Researcher: A phenylalanine on a strand, beside a helix rich in acidic residues, marks this site on PurS, a phosphoribosylformylglycinamidine synthase subunit from Atribacterota.

The target is: MRFRGKIVITLKPGVFDPQGVTIKSALHSLGYQETDEVKTGKYFEINLDSNNLDTAQKRLEEMCDQLLANPVIENFHFTVEPSDN

The starting nanobody is: QVQLQESGGGLVQAGESLRLSCAASGGTIDDYSMGWFRQAPGKEREFVASIRKNSPSTYAMDFVKGRFTISRDNSKNTLYLQMNSLKPEDTAVYYCAAREEKSLISSEDSVDYWGQGTQVTVSS

Modeller: Every structure and binding effect here is inferred by computation, not observed. Numbering is sequential along each chain, with no antibody scheme, and changes are always to the binder.

Researcher: What does Tyr59Leu in CDR2 do? The starting design has no dependable pose to show the tyrosine's contacts.

Modeller: It comes out far ahead in the prediction and becomes the running best. A pose emerges with Leu59 against target Gln57 and Phe78. Leucine probably fits between helix and strand more easily than a bulky ring.

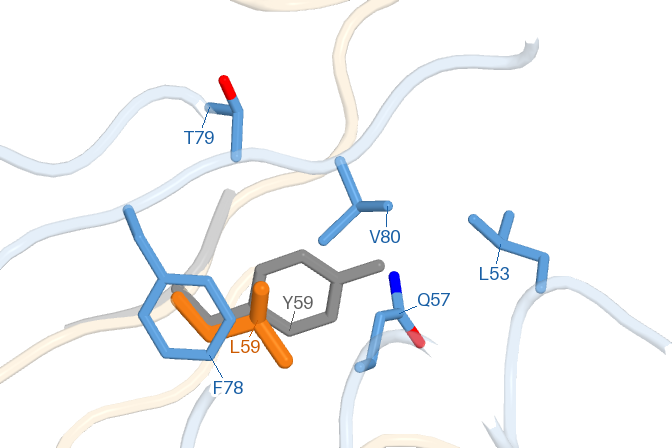
Tyr59Leu near target Gln57 and Phe78, with the old side chain gray, the new one orange and target residues blue. In every panel, a dashed line is a polar contact in that particular model; some don't hold up in repeat predictions, and the text doesn't count them.

Researcher: And Arg52Trp? This CDR2 arginine forms salt bridges with target Glu61 and Asp65 and rests against Phe76.

Modeller: The calculation strongly disfavors it, and no reliable pose remains. Tryptophan offers nonpolar surface but no charge, so the likely cost is losing both salt bridges.

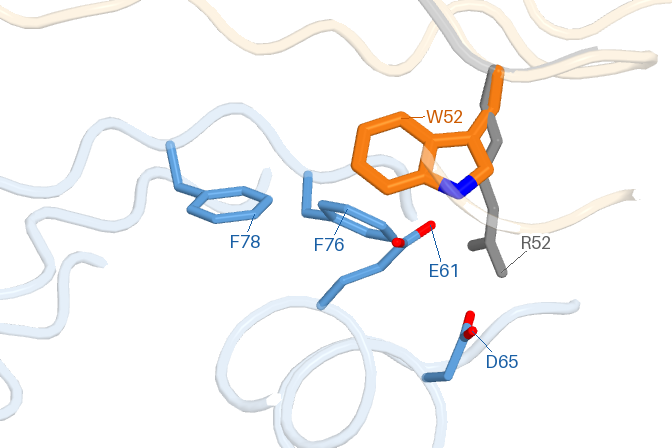
Arg52Trp overlaid on the earlier pose, near target Glu61, Asp65 and Phe76.

Researcher: How about Ser57Arg with Leu59Pro? Ser57 touches target Phe76 and hydrogen-bonds to its backbone, while Leu59 meets Gln57 and Phe78.

Modeller: That candidate scores far below the running best and cannot be placed with confidence. Arginine may crowd the strand, or proline may distort the binder's backbone.

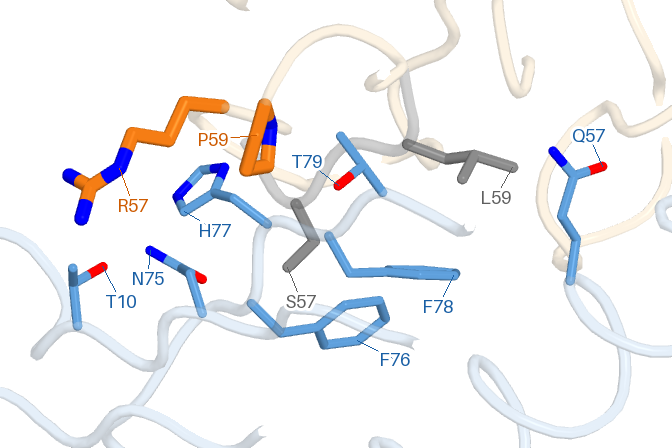
Ser57Arg and Leu59Pro overlaid on the earlier pose, near target Gln57, Phe76 and Phe78.

Researcher: What about Arg52Tyr with Ser106Tyr? Arg52 bridges the two acids, and Ser106 in CDR3 hydrogen-bonds to target Asp54 and touches Gln57.

Modeller: It is expected to be a much weaker binder, with no settled pose. The missing charge at 52 could explain this, though Tyr106 may contribute.

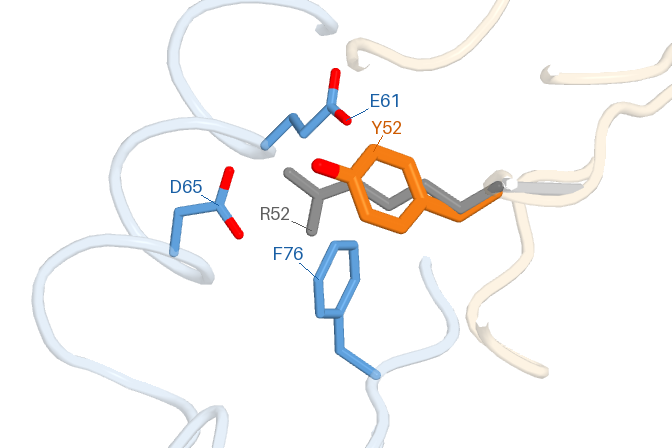
Arg52Tyr overlaid on the earlier pose, near target Glu61, Asp65 and Phe76.

Researcher: Leu59Ser with Ser106His? Both old residues touch target Gln57; Leu59 also meets Phe78, and Ser106 bonds to Asp54.

Modeller: It scores about level, so the running best stays. Ser59 keeps only Phe78, and His106 only Gln57. Elsewhere, binder Phe47 reaches target Gln57, binder Asp62 pairs backbones with target Val80, and binder Leu104 shifts from target Phe78 to Phe76. These gains may offset the losses.

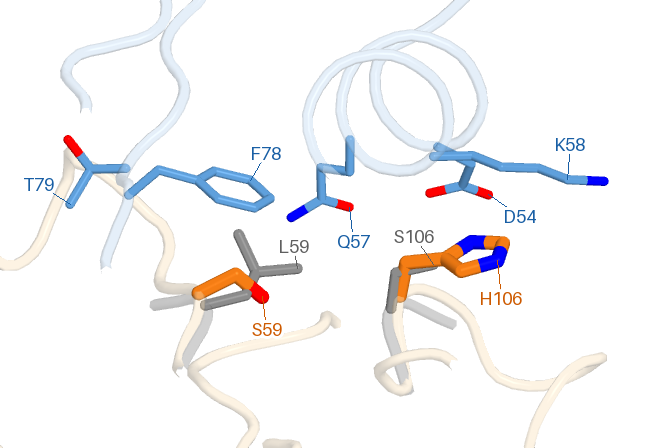
Leu59Ser and Ser106His near target Asp54, Gln57 and Phe78.

Researcher: Suppose Leu59Tyr joins Ser103Pro. The leucine lies against target Gln57 and Phe78, and Ser103 in CDR3 grazes Glu61.

Modeller: The pair falls far behind in the prediction, and the pose becomes uncertain. That echoes the starting design, which also has Tyr59, so proline's effect is unclear.

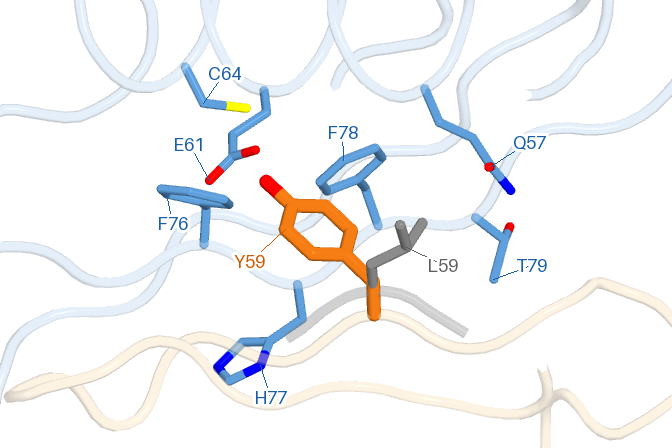
Leu59Tyr overlaid on the earlier pose, near target Gln57 and Phe78.

Researcher: Thr58Ile with Ser107Gly? Thr58 pairs its backbone with target Phe76 and Phe78 and hydrogen-bonds to His77. Ser107 just brushes Asp54.

Modeller: This is disfavored by the calculation. Ile58 keeps the backbone pairing and touches His77, but the hydrogen bond to that histidine goes. Gly107 still brushes Asp54. Losing threonine's hydroxyl may matter, as may a floppier CDR3.

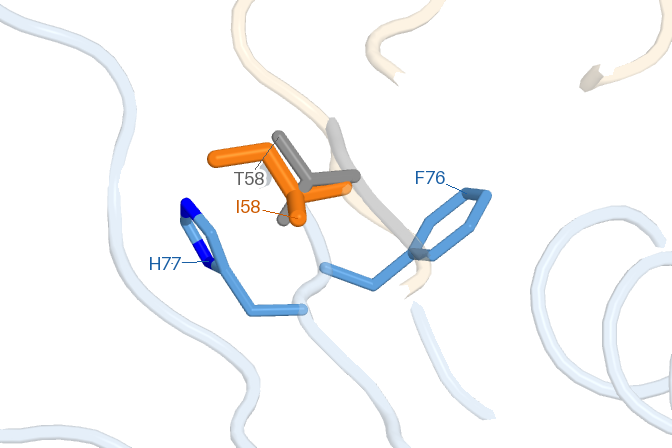
Thr58Ile near target Phe76 and His77.

Researcher: How does Arg52Gln fare with Pro56Asn? Arg52 holds the two salt bridges, and Pro56 in CDR2 rests against target Asn75.

Modeller: It scores far below the running best, without a trustworthy pose. Glutamine is polar but neutral, so it probably cannot stand in for arginine. Asparagine's share is unknown.

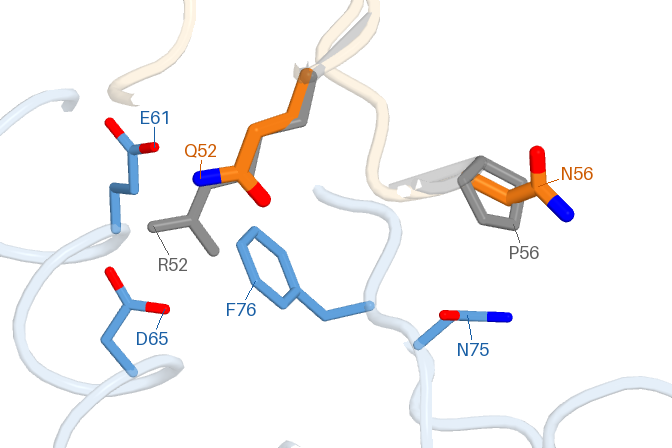
Arg52Gln and Pro56Asn overlaid on the earlier pose, near target Glu61, Asp65 and Asn75.

Researcher: And Leu59Val with Ser103Leu? The old residues contact target Gln57 and Phe78, and marginally Glu61, respectively.

Modeller: A much weaker binder is expected, and its placement is unresolved. Valine's shorter reach is an incomplete explanation, since Ser59 is tolerated alongside His106. Leucine near an acid may also be unhelpful.

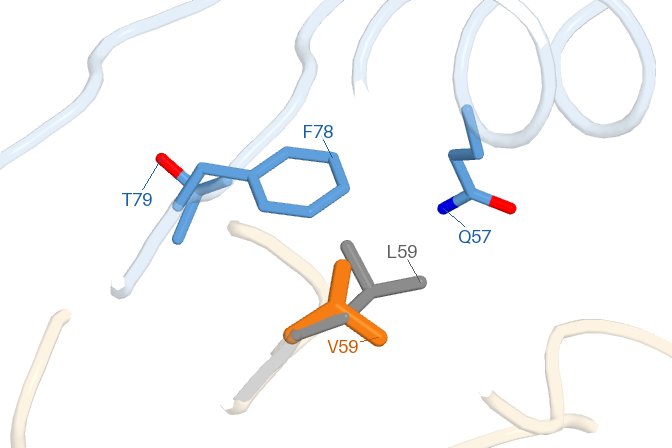
Leu59Val overlaid on the earlier pose, near target Gln57 and Phe78.

Researcher: What if Leu59Tyr accompanies Ser107Tyr? Leu59 sits against target Gln57 and Phe78, and Ser107 skims Asp54.

Modeller: The candidate comes out behind in the prediction, in a different pose. Tyr59 moves to target Val8 and His77, while Tyr107 contacts Gln57, Glu61 and Phe78 and hydrogen-bonds to Glu61. The second ring seems to take over leucine's patch without fully compensating.

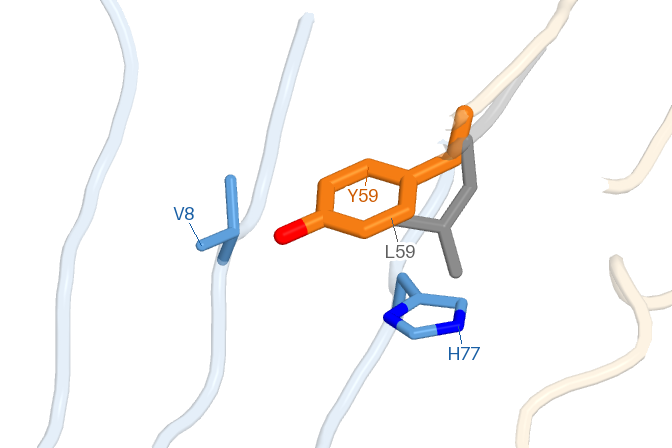
Leu59Tyr near target Val8 and His77, with the old binder laid onto the new pose.

Researcher: Ser103Lys with Ser107Thr? These serines only skirt target Glu61 and Asp54, respectively.

Modeller: The calculation rates it about even, leaving the running best unchanged. Lys103 lies along Glu61 and forms a salt bridge with Asp65, and Thr107 meets Asp54. However, binder Ser106 loses target Gln57, and binder Leu104 trades target Phe78 for Phe76, perhaps cancelling the gain.

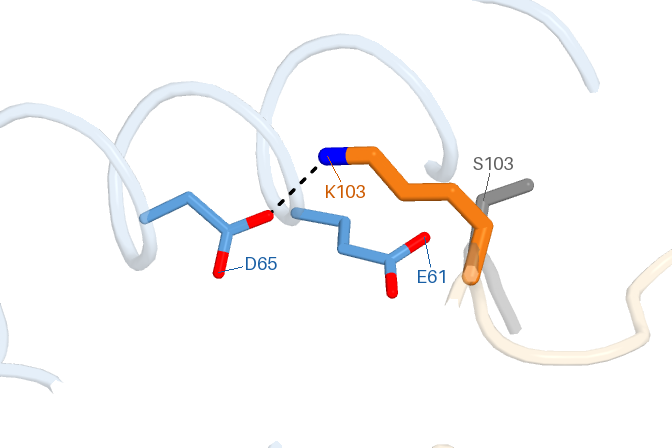
Ser103Lys near target Glu61 and Asp65.

Researcher: What of Pro56Glu with Ser107Ala? Pro56 leans on target Asn75, and Ser107 hardly reaches Asp54.

Modeller: It is heavily disfavored by the calculation, with no firm pose. Proline may help shape CDR2, but these modest contacts do not explain so large a drop.

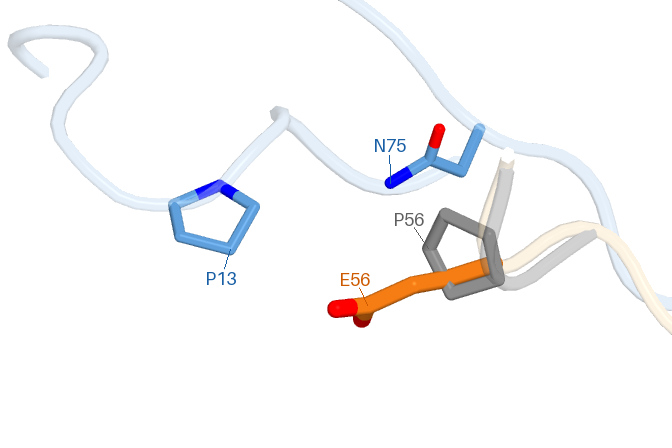
Pro56Glu overlaid on the earlier pose, near target Pro13 and Asn75.

Researcher: Ser57Ala with Leu104Met? Ser57 hydrogen-bonds to the backbone of target Phe76. Leu104 touches Glu61 and Phe78, and its backbone bonds to Glu61.

Modeller: This one scores far below the running best. Ala57 still touches Phe76 but loses the hydrogen bond, while Met104 keeps Glu61 and loses Phe78. Either loss could loosen the hold on the strand.

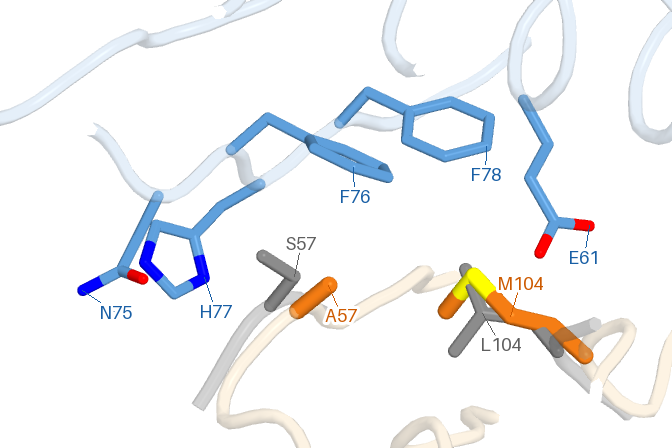
Ser57Ala and Leu104Met near target Glu61, Phe76 and Phe78.

Researcher: And Lys102Gly with Ser106Thr? Lys102 makes glancing contact with target Glu61, while Ser106 bonds to Asp54 and touches Gln57.

Modeller: They come out far behind in the prediction. Thr106 retains both contacts, and Gly102 has no persistent ones. So little changes that the cause is unclear; lost positive charge or a looser loop might contribute.

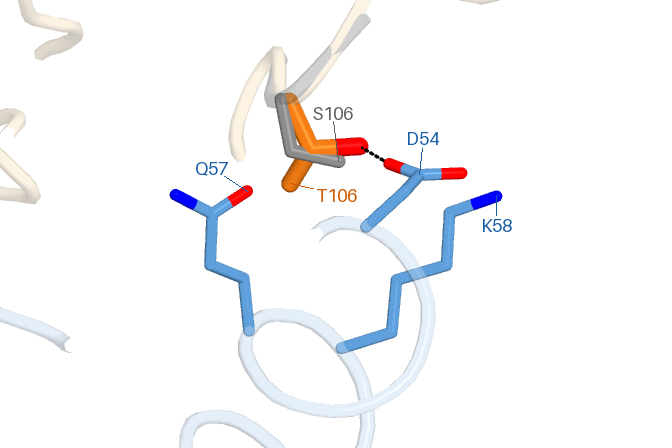
Ser106Thr near target Asp54, Gln57 and Lys58.

Researcher: What does Arg52Ala do alone, given arginine's contacts with target Glu61, Asp65 and Phe76?

Modeller: It is expected to bind far more weakly, and no convincing pose survives. Alanine adds no bulk to clash, which suggests that arginine's own charge and reach matter.

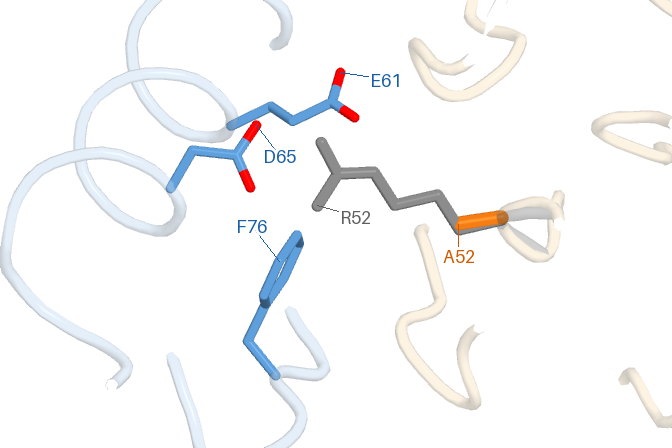
Arg52Ala overlaid on the earlier pose, near target Glu61, Asp65 and Phe76.

Researcher: How about Ser103Lys with Ser106Arg? Ser103 grazes target Glu61, and Ser106 bonds to Asp54 and touches Gln57.

Modeller: The calculation favors it, and both changes join Leu59 in the running best. Lys103 contacts Glu61 and bridges to Asp65. Arg106 forms a salt bridge with Asp54 and lies against Gln57 and Lys58, while binder Leu104 gains target Phe76. Positive charges plausibly complement this acidic helix, though neither change appears alone.

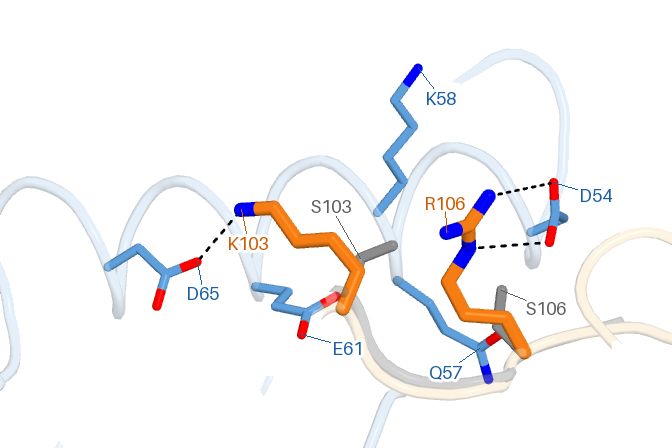
Ser103Lys and Ser106Arg near target Asp54, Gln57, Lys58, Glu61 and Asp65.

Researcher: Met34Ser with Pro56Asp? Met34 in CDR1 has no lasting target contact. Pro56 now touches target Asn75 and makes a backbone hydrogen bond to His77.

Modeller: It scores far above the running best and replaces it. Ser34 also stays off the target, and the backbone of Asp56 hydrogen-bonds to Asn75. CDR2 may settle better, or Ser34 may act indirectly. The contacts cannot assign the credit, and the candidates with Asn56 or Glu56 argue against simply removing proline.

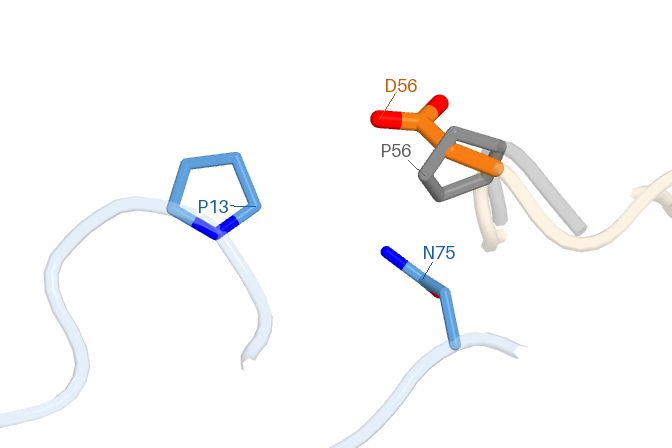
Pro56Asp near target Pro13 and Asn75.

Researcher: And Arg52Thr with Arg106Asn? Arg52 bridges target Glu61 and Asp65 and touches Phe76. Arg106 bonds to the side chain and backbone of Asp54 and touches Gln57 and Lys58.

Modeller: The prediction puts it far behind, with no credible pose. Neutral replacements give up salt bridges to all three acids, the likely cause.

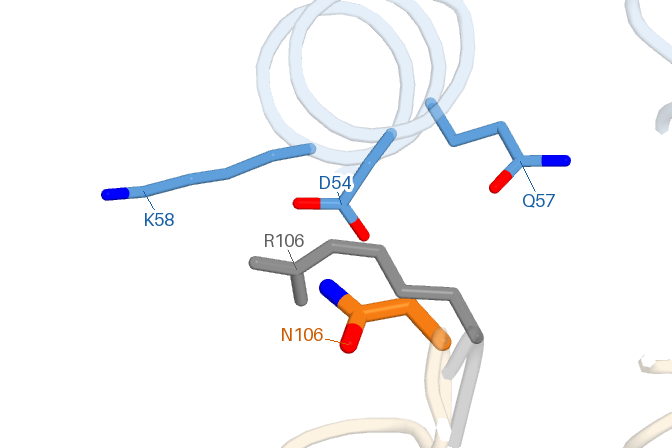
Arg106Asn overlaid on the earlier pose, near target Asp54, Gln57 and Lys58.

Researcher: Which design is best overall?

Modeller: The one carrying Met34Ser, Pro56Asp, Tyr59Leu, Ser103Lys and Ser106Arg. It is expected to be a much stronger binder than the start, and its modelled interface is confident.

Its sequence is: QVQLQESGGGLVQAGESLRLSCAASGGTIDDYSSGWFRQAPGKEREFVASIRKNSDSTLAMDFVKGRFTISRDNSKNTLYLQMNSLKPEDTAVYYCAAREEKKLIRSEDSVDYWGQGTQVTVSS

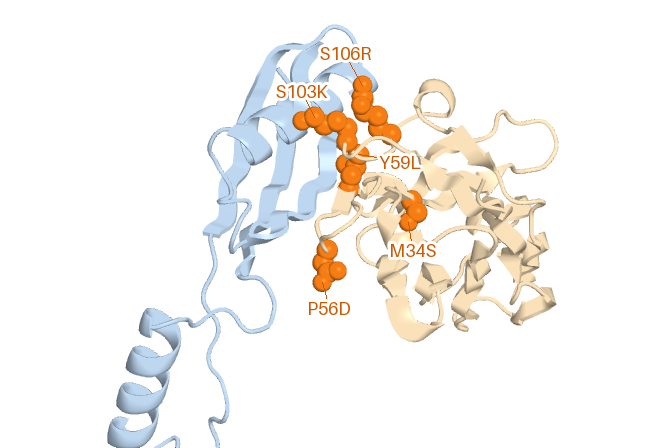
The final complex, with the target pale blue, the binder pale orange and side chains differing from the start as orange spheres.

Researcher: What does this target want from a binder?

Modeller: The predictions favor positive charge facing the helix: binder Arg52 for target Glu61 and Asp65, and Arg106 for Asp54. Lys103 accompanies that gain, although its salt bridge is absent from the final interface.

Along the strand, they favor binder Thr58 and Ala60 pairing backbones with the target around Phe78, with hydroxyl side chains at 57 and 58 supplying hydrogen bonds. Leucine suits 59, against target Gln57 and Phe78, and 104, against Glu61 and Phe76. Asp56 and Ser34 are favored as a pair.

They most clearly disfavor replacing Arg52 with a neutral residue, followed by tyrosine at 59. Paired changes also caution against losing the hydroxyls at 57 and 58, or putting proline at 59 or glycine at 102.